# Shaping a minibinder for a Brachyspira methionine sulfoxide reductase

The target is peptide-methionine (R)-S-oxide reductase from Brachyspira, or possibly one domain of it. Enzymes of this family repair oxidized methionine.

Target sequence: MYKYIILLLTISIISISCNGKEINNIIVQTNKADISNNNNRDDIKVSTSKLTSKEYEVLINKGTEFPFTGDLLDVKSDGVYTCKLCGNLLFKSDAKFNSGTGWPSFDDAVAENIKLVKDGCRVEVSCAKCGGHLGHVFYNEGFTDKQTRYCINSVSLNFVNKAEFEETNDSTNK

The binder is a helical miniprotein of 75 residues.

Starting sequence: MSEELERLIDEFIPLFKEIVRERGGTPTEEDVAKFRKNMRKRPRKKLKETGSEEEVVNYIKSLMRISEKARDKVP

Structure prediction before any mutation:
């Protein structure tokens, strides 16, 4: 009768779990904007045929652009930031700040034009009009007195300078 | 100061490439060129604000540390 010692291959699974403080911060912040637990994305209602591969990877496949490569990272001009896919107004230049993280950062958004979706320990930010992925939001980091950082991919946005935005609105307002 | 700045940006490139690979990408020469272009803007701005090359060097080193720590806090 032979006893075999079974060599157990222990796979160390490093689970990244939510910090209790992060969960409490999420609950407090939901009083400002609703966070959806629905992970089913609404269908994208606009054509994606004109997106570059990088834009498609971020907006549609929820990828992330590489740090410090975004064209909007250091834009400081007055104006607005619209959805690359559908043109929805998402952020204003007065909310943009330098976080040093390698991605554009905003401490406020056009709240009715974004959708917040729980994504594990993080909160996804998407365009409320078309469902395109924008990035994630983080709370209580101390960058500004609003204690909010919308961390957004440059490829998800177009910048429209103040003069151009005012001219277009004047031309199209009726 | 220009040579020291470029040397510091060159030291940052291996970290940038490592982050790209960790995300399943392949770092291209175009990606590296965009990274260098953006990294040059920050030291120029910081030098204008502070007038101190030593503060610019320290600022760039702090960005490297922030980027290392922020690997899991992406958009």
């Amino acid at each position: 009768m032979y006893k075999y010692i079974i060599l157990l291959l222990t796979i160390s699974i490093i689970s990244i779990s939510c910090n209790g403080k992060e969960i409490n911060n999420i609950i407090v912040q939901t009083n400002k904007a609703d966070i959806s637990n629905n992970n089913n994305r609404d269908d994208i209602k606009v054509s994606t045929s004109k997106l570059t591969s990088k834009e498609y990877e971020v907006l549609i496949n929820k990828g992330t652009e590489f740090p410090f490569t975004g064209d909007l990272l250091d834009v400081k001009s007055d104006g607005v930031y619209t959805c690359k896919l559908c043109g929805n107004l998402l952020f204003k230049s007065d909310a943009k700040f330098n976080s040093g993280t390698g991605w554009p950062s905003f401490d406020d958004a056009v709240a009715e034009n974004i959708k917040l979706v729980k994504d594990g320990c993080r909160v996804e930010v998407s365009c409320a009009k078309c469902g395109g992925h924008l990035g994630h939001v983080f709370y209580n980091e101390g960058f500004t007195d609003k204690q909010t950082r919308y961390c957004i991919n440059s490829v998800s946005l177009n910048f429209v300078n103040k003069a151009e935005f005012e001219e277009t609105n004047d031309s199209t307002n009726k | 100061m220009s040579e020291e700045l470029e040397r510091l940006i060159d030291e940052f490139i291996p970290l940038f490439k490592e982050i790209v690979r960790e995300r399943g990408g392949t770092p291209t020469e175009e990606d590296v060129a965009k990274f260098r272009k953006n990294m040059r803007k920050r030291p120029r701005k910081k030098l204008k604000e502070t007038g101190s090359e030593e503060e610019v060097v320290n600022y760039i080193k702090s960005l490297m540390r922030i980027s290392e720590k922020a690997r899991d806090k992406v958009p």

The target site consists mostly of loops. It offers the aromatic rings of F66, F68, W103 and F138, alongside charged residues such as K54, D71, D74 and R122. Every verdict on binding here rests on a prediction, and the structures too are computed, not measured.

Each round mutates the template, meaning the best binder so far.

## Round 1

The starting design has no reliable placement on the target, so its contacts are unknown. What does K34→R + L63→V do, keeping a positive charge in helix 2 and shortening a hydrophobic side chain in helix 3?

Result: The modelled interaction gets weaker, and the template stays. Placement remains uncertain, and neither mutation can be blamed alone.

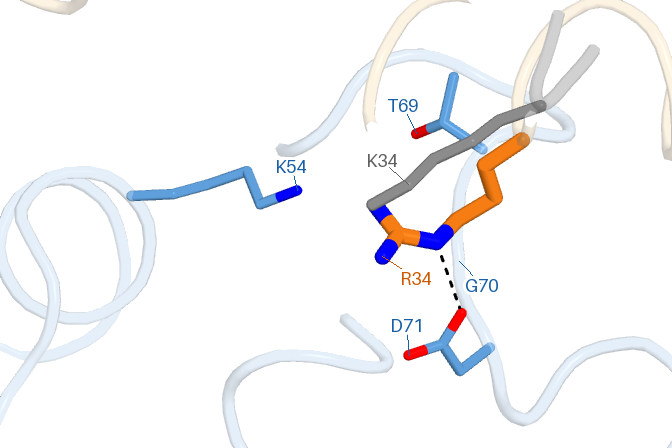
K34→R near target K54, T69 and D71, with the old side chain gray, the new one orange and target residues blue. In every panel, a dashed line is a polar contact in that particular model; the discussion ignores those that don't recur across predictions.

## Round 2

The binder ends in a proline whose partners are unknown. How does P75→E fare, trading a rigid ring for a flexible acid?

Result: It is predicted to diminish binding and is dropped. There are no trustworthy contacts to explain why.

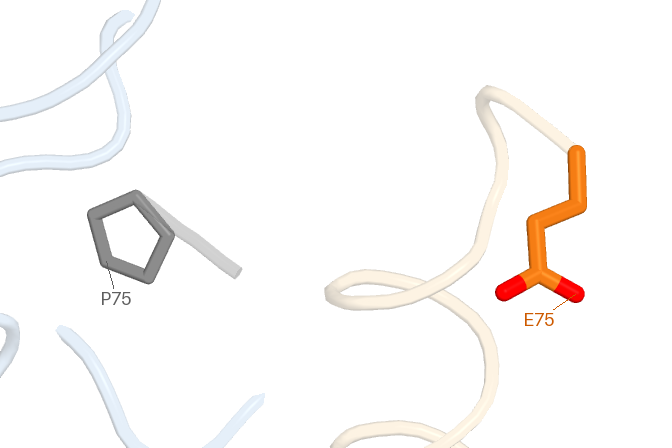
P75→E, with the old binder overlaid on the new pose and no target residue near enough to draw.

## Round 3

Binder N38 lies in helix 2, also without known contacts. What if N38→L replaces its amide with a hydrocarbon of similar size?

Result: The modelled interaction weakens, so asparagine stays. Losing the ability to hydrogen-bond may matter, but these uncertain structures cannot show it.

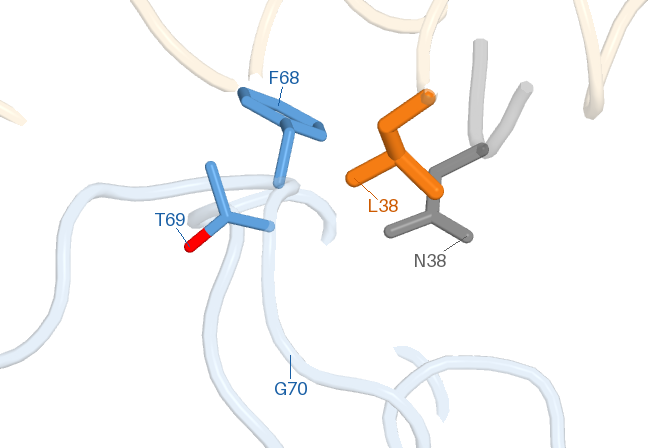
N38→L beside target F68, T69 and G70.

## Round 4

R23→Y + F35→D removes a positive charge from helix 1 and turns an aromatic residue in helix 2 into an acid. With no established partners for either, what should we expect?

Result: Predicted binding is about the same, and the template is retained. The binder still lacks a dependable pose, and opposing effects could be cancelling.

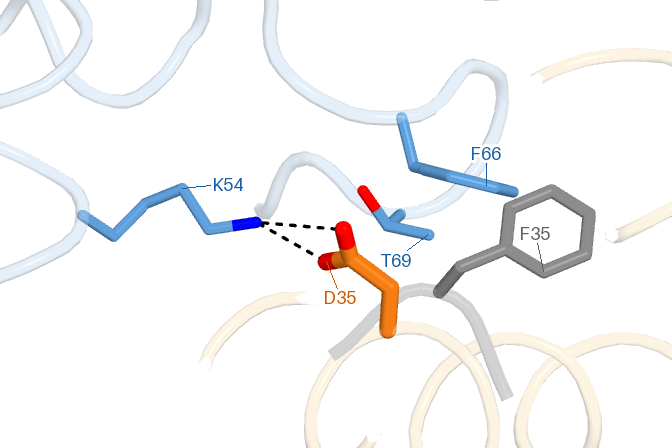
F35→D near target K54, F66 and T69, with the old binder overlaid on the new pose.

## Round 5

Binder I19 is a hydrophobic residue in helix 1, its contacts undetermined. What follows when I19→N makes it polar?

Result: The modelled interaction gets weaker, and isoleucine remains. Contacts offer no explanation, though asparagine generally suits helices poorly.

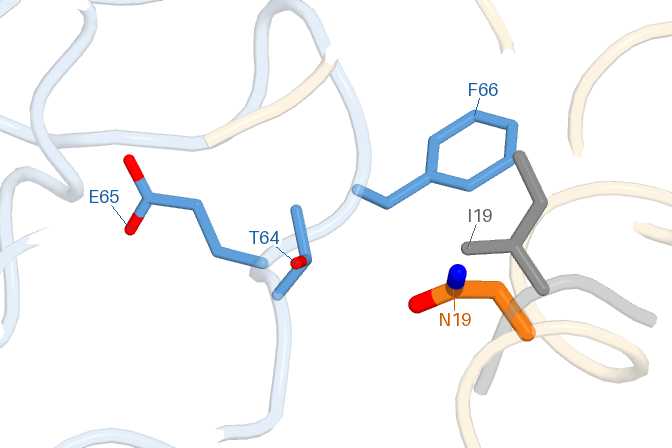
I19→N near target T64, E65 and F66, with the old binder superimposed on the new pose.

## Round 6

Binder F16, also in helix 1, has no assignable partner either. What happens when F16→A removes its ring?

Result: The modelled interaction gets far stronger, and this variant becomes the template. The binder now has a well-defined pose, with A16 resting against target F66 and P67. Phenylalanine was probably too bulky to let the helix settle against this loop.

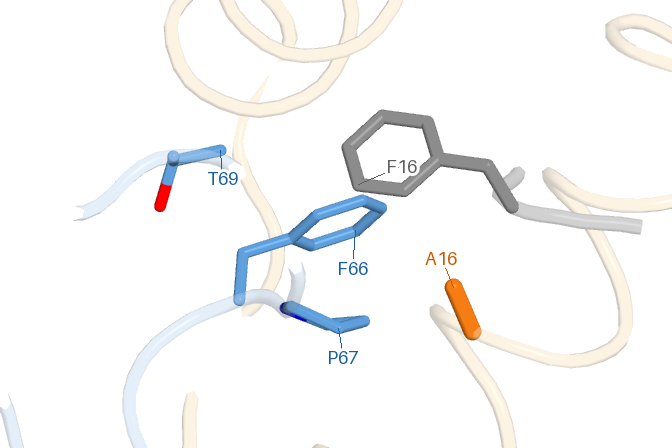
F16→A beside target F66, P67 and T69.

## Round 7

Binder R23 lies against target R122, putting positive charges close together. What does the neutral amide of R23→Q do here?

Result: It is predicted to boost binding and joins the template. Q23 hydrogen-bonds to target R122 and contacts target T64. Exchanging repulsion for a hydrogen bond likely outweighs the costs elsewhere: binder K73 loses its salt bridge to target E141, and binder K46 approaches the similarly charged target K76.

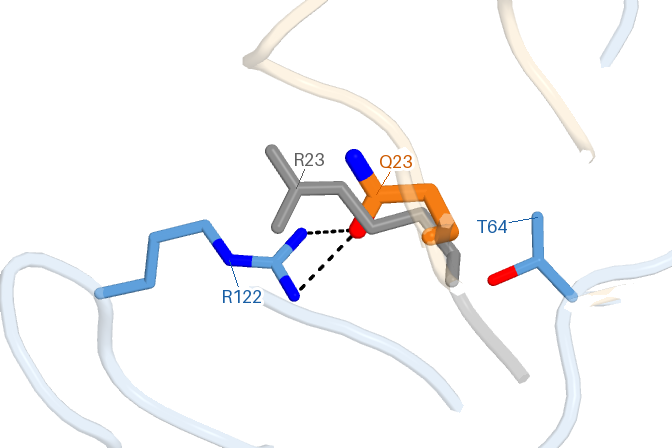
R23→Q with target T64 and R122.

## Round 8

Binder K17 in helix 1 and D31 in helix 2 both lean on target F66, and D31 forms a salt bridge with target K54. How does K17→A + D31→K compare?

Result: The pair is predicted to diminish binding and is set aside. A17 only grazes target F66. K31 keeps touching that ring and pairs with target E57 instead of K54, while binder K34 now sits near the positive K54. Reduced packing and charge repulsion could both contribute.

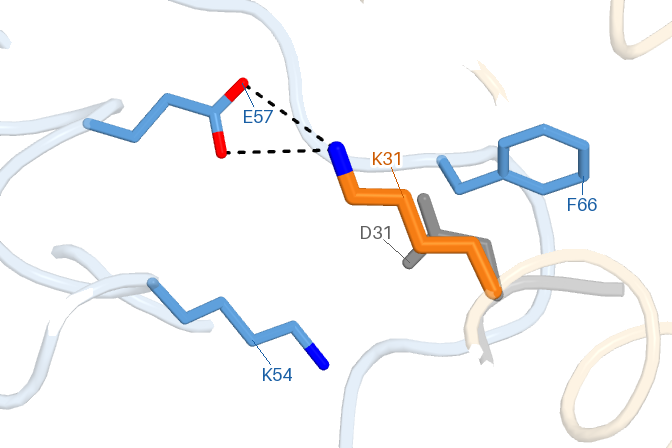
D31→K among target K54, E57 and F66.

## Round 9

Binder I19 just brushes target W103. V74, in the binder's tail, rests on that ring and makes a backbone hydrogen bond to target R122. What comes of I19→N + V74→M?

Result: The modelled interaction gets much weaker, so the template stands. N19 has no stable contact, while M74 touches target T64 and W103 but loses the bond to R122. Among other shifts, binder F12 leaves target F68 and binder Q23 leaves target T64. I19→N was already unfavorable alone in an earlier template, and the longer methionine may add to that by displacing the tail.

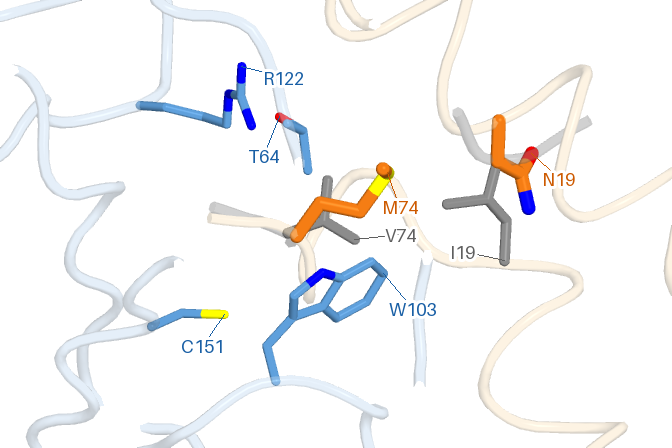
I19→N + V74→M with target T64, W103, R122 and C151.

## Round 10

Binder M39 in helix 2 sits against target F68. Does the branched side chain of M39→I make a difference?

Result: The modelled interaction holds about level, and methionine stays. I39 still contacts F68, and binder F35 gains contact with target P67. Either hydrophobic side chain seems adequate here.

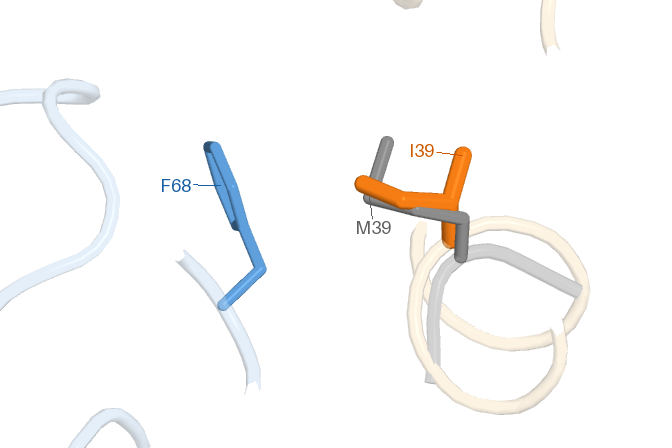
M39→I beside target F68.

## Round 11

From helix 3, binder L63 reaches target F68 and G100. What is the effect of a polar tip, L63→Q?

Result: This is predicted to diminish binding, so leucine is kept. Q63 retains target F68 but loses G100, and new contacts elsewhere do not compensate. The spot probably prefers a nonpolar side chain with leucine's reach, which would also fit the valine in round 1.

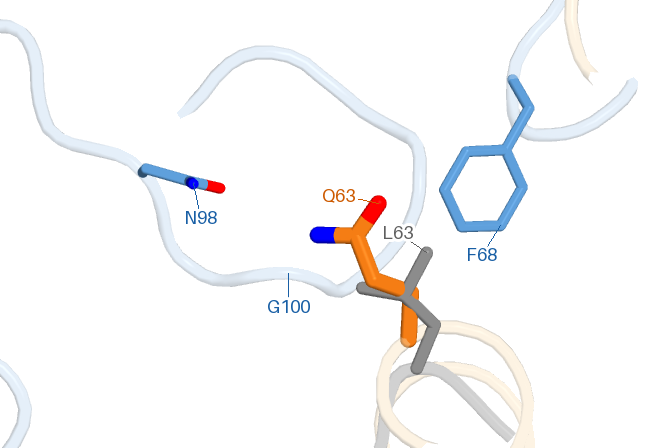
L63→Q near target F68, N98 and G100.

## Round 12

Neither binder G25, in the loop after helix 1, nor P43, in helix 2, touches the target consistently. What does G25→S + P43→L bring?

Result: The modelled interaction gets stronger, and both mutations enter the template. S25 hydrogen-bonds to the backbone of target T64, while L43 makes no lasting contact. Binder K46 is no longer near target K76, and binder P75 stops packing against T64. The new bond may help, as may removing a proline from a helix, but their effects cannot be separated.

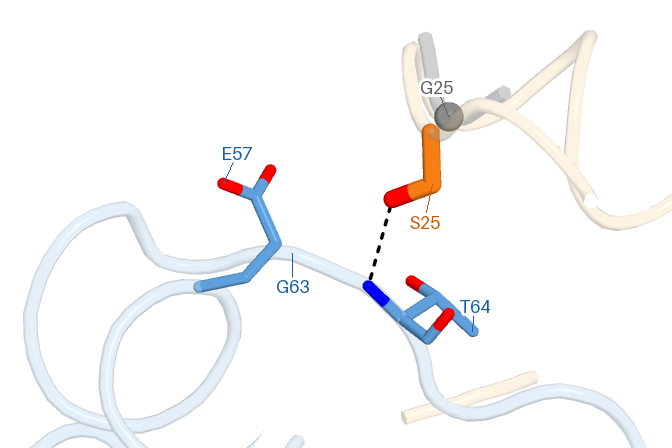
G25→S beside target E57, G63 and T64.

## Round 13

D72, in the binder's tail, forms a salt bridge with target K21. What happens when D72→Q removes the charge?

Result: Predicted binding hardly moves, and the template is unchanged. The bridge is gone, and Q72 only skims target R122 and F138. That charge pair apparently contributes little, perhaps because water competes for it.

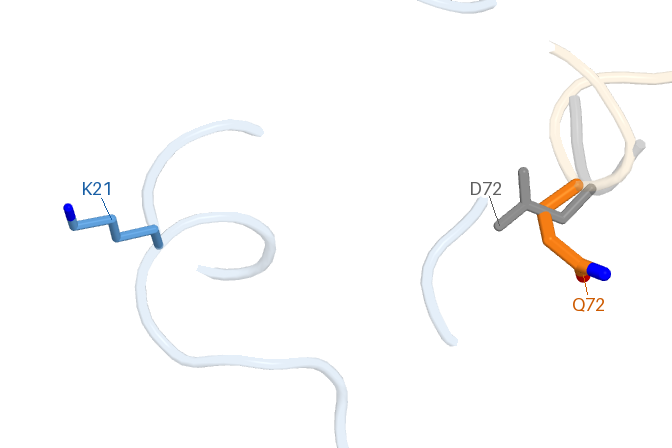
D72→Q with target K21.

## Round 14

Next door, binder K73 lies on target F138 and makes a backbone hydrogen bond to target R149. How does a charge reversal, K73→E, play out?

Result: The modelled interaction is about as strong as before, and lysine stays. E73 preserves those contacts and forms a salt bridge with target K21, but sits near the negative target E141. Attraction and repulsion may balance, while the backbone bond needs neither charge.

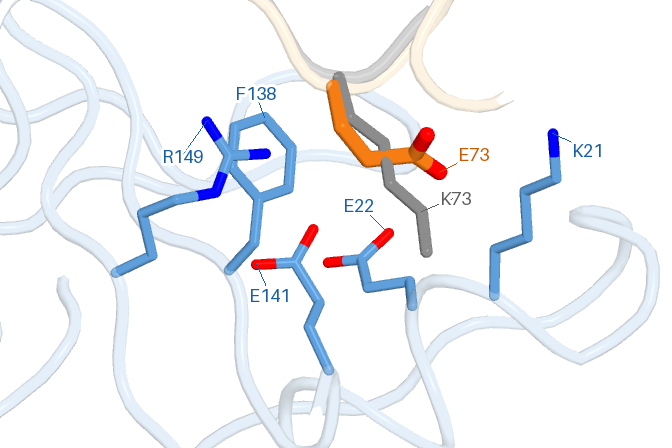
K73→E among target K21, F138, E141 and R149.

## Round 15

Binder I19 lightly touches target W103, and binder D72 pairs with target K21. Where does I19→H + D72→Q lead?

Result: Predicted binding is essentially unchanged, and neither mutation is kept. H19 sits more fully against W103, binder V20 meets target T64, and Q72 again gives up the salt bridge. Since D72→Q was neutral alone, histidine seems tolerated at 19, perhaps because its ring offers packing that asparagine cannot.

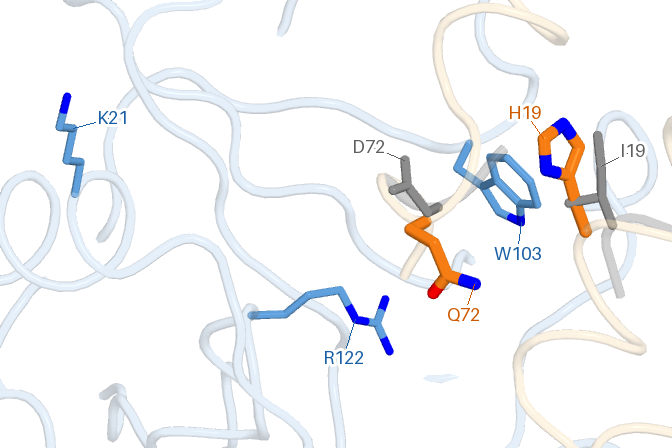
I19→H + D72→Q with target K21, W103 and R122.

## Round 16

Binder A16 contacts target F66 and P67. Binder P75 nestles among target W103, C151, I152 and N153, with a backbone hydrogen bond to target T64. What about enlarging one and trimming the other, A16→L + P75→A?

Result: The modelled interaction stays much the same, as does the template. Both new residues keep the old contacts. Position 16 thus appears to have room for leucine, even though phenylalanine fared poorly.

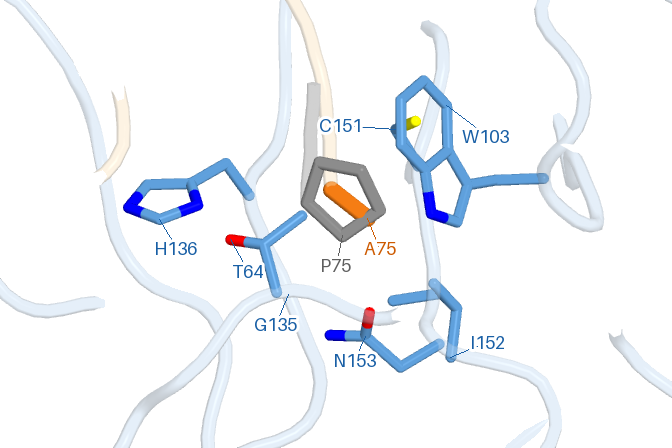
P75→A among target T64, W103, C151, I152 and N153.

## Round 17

Binder I66 in helix 3 covers target G100 and T101. What does the polar replacement I66→N do?

Result: There is no appreciable change in predicted binding, and isoleucine remains. N66 keeps only a faint contact with G100, suggesting that this packing is dispensable.

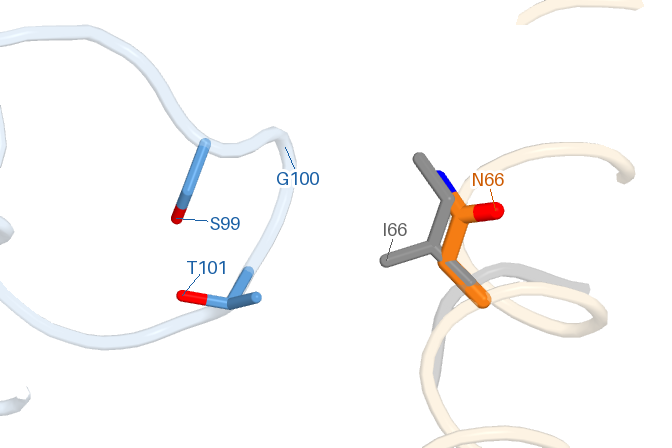
I66→N near target S99, G100 and T101.

## Round 18

Binder I66 rests on target G100 and T101, while binder P75 occupies the pocket by target W103 and bonds to target T64. How does I66→H + P75→Q turn out?

Result: The modelled interaction gets weaker, and the pair is dropped. H66 still touches T101, but Q75 has no persistent contact. Binder K73 loses target F138 and R149, and binder Q23 switches its hydrogen bond from target R122 to T64. A long polar residue at 75 may dislodge the tail, consistent with round 2, although histidine could share the blame.

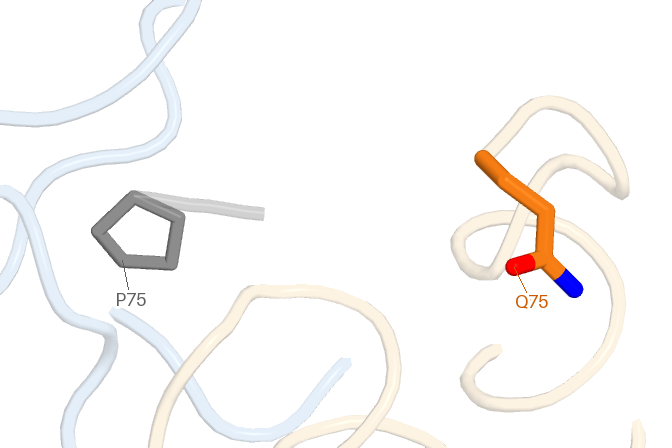
P75→Q, with the old binder overlaid on the new pose and no target residue within drawing range.

## The best design and what the target favors

The best of the series is the round 12 template, F16→A + R23→Q + G25→S + P43→L. Its modelled interaction is far stronger than that of the starting design, and its interface is predicted with confidence.

Final sequence: MSEELERLIDEFIPLAKEIVREQGSTPTEEDVAKFRKNMRKRLRKKLKETGSEEEVVNYIKSLMRISEKARDKVP

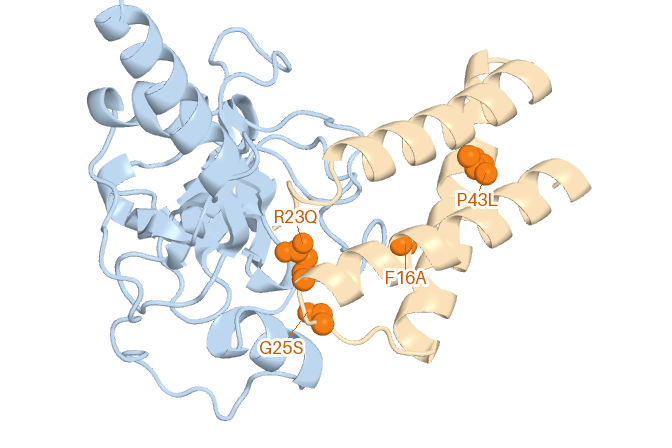
The whole final complex, with the target pale blue, the binder pale orange and side chains that differ from the start as orange spheres.

The predictions favor a binder that covers the target's F66–F68 loop with nonpolar surface. Binder A16, K17, V20, P27 and F35 gather around F66, while binder F12, F35, M39 and L63 surround F68. Position 16 suits alanine and seems to accept leucine, 39 takes methionine or isoleucine, and 63 does best with leucine among the residues tried.

Around that patch, the models favor matched polar groups: a neutral Q23 facing target R122, and S25 and N38 bonding to the target backbone. Binder D31, K34 and R42 pair with target K54, D71 and D74 respectively, though none of these pairs is tested alone.

The binder's tail attaches through backbone hydrogen bonds from positions 73 to 75, with valine at 74 and a compact proline or alanine at 75 against target W103. Charge at 72 and 73 and packing at 66 appear to matter little.

In the binder, the predictions argue against phenylalanine at 16, asparagine at 19, arginine at 23, leucine at 38, glutamine at 63, and a long polar or acidic side chain at 75.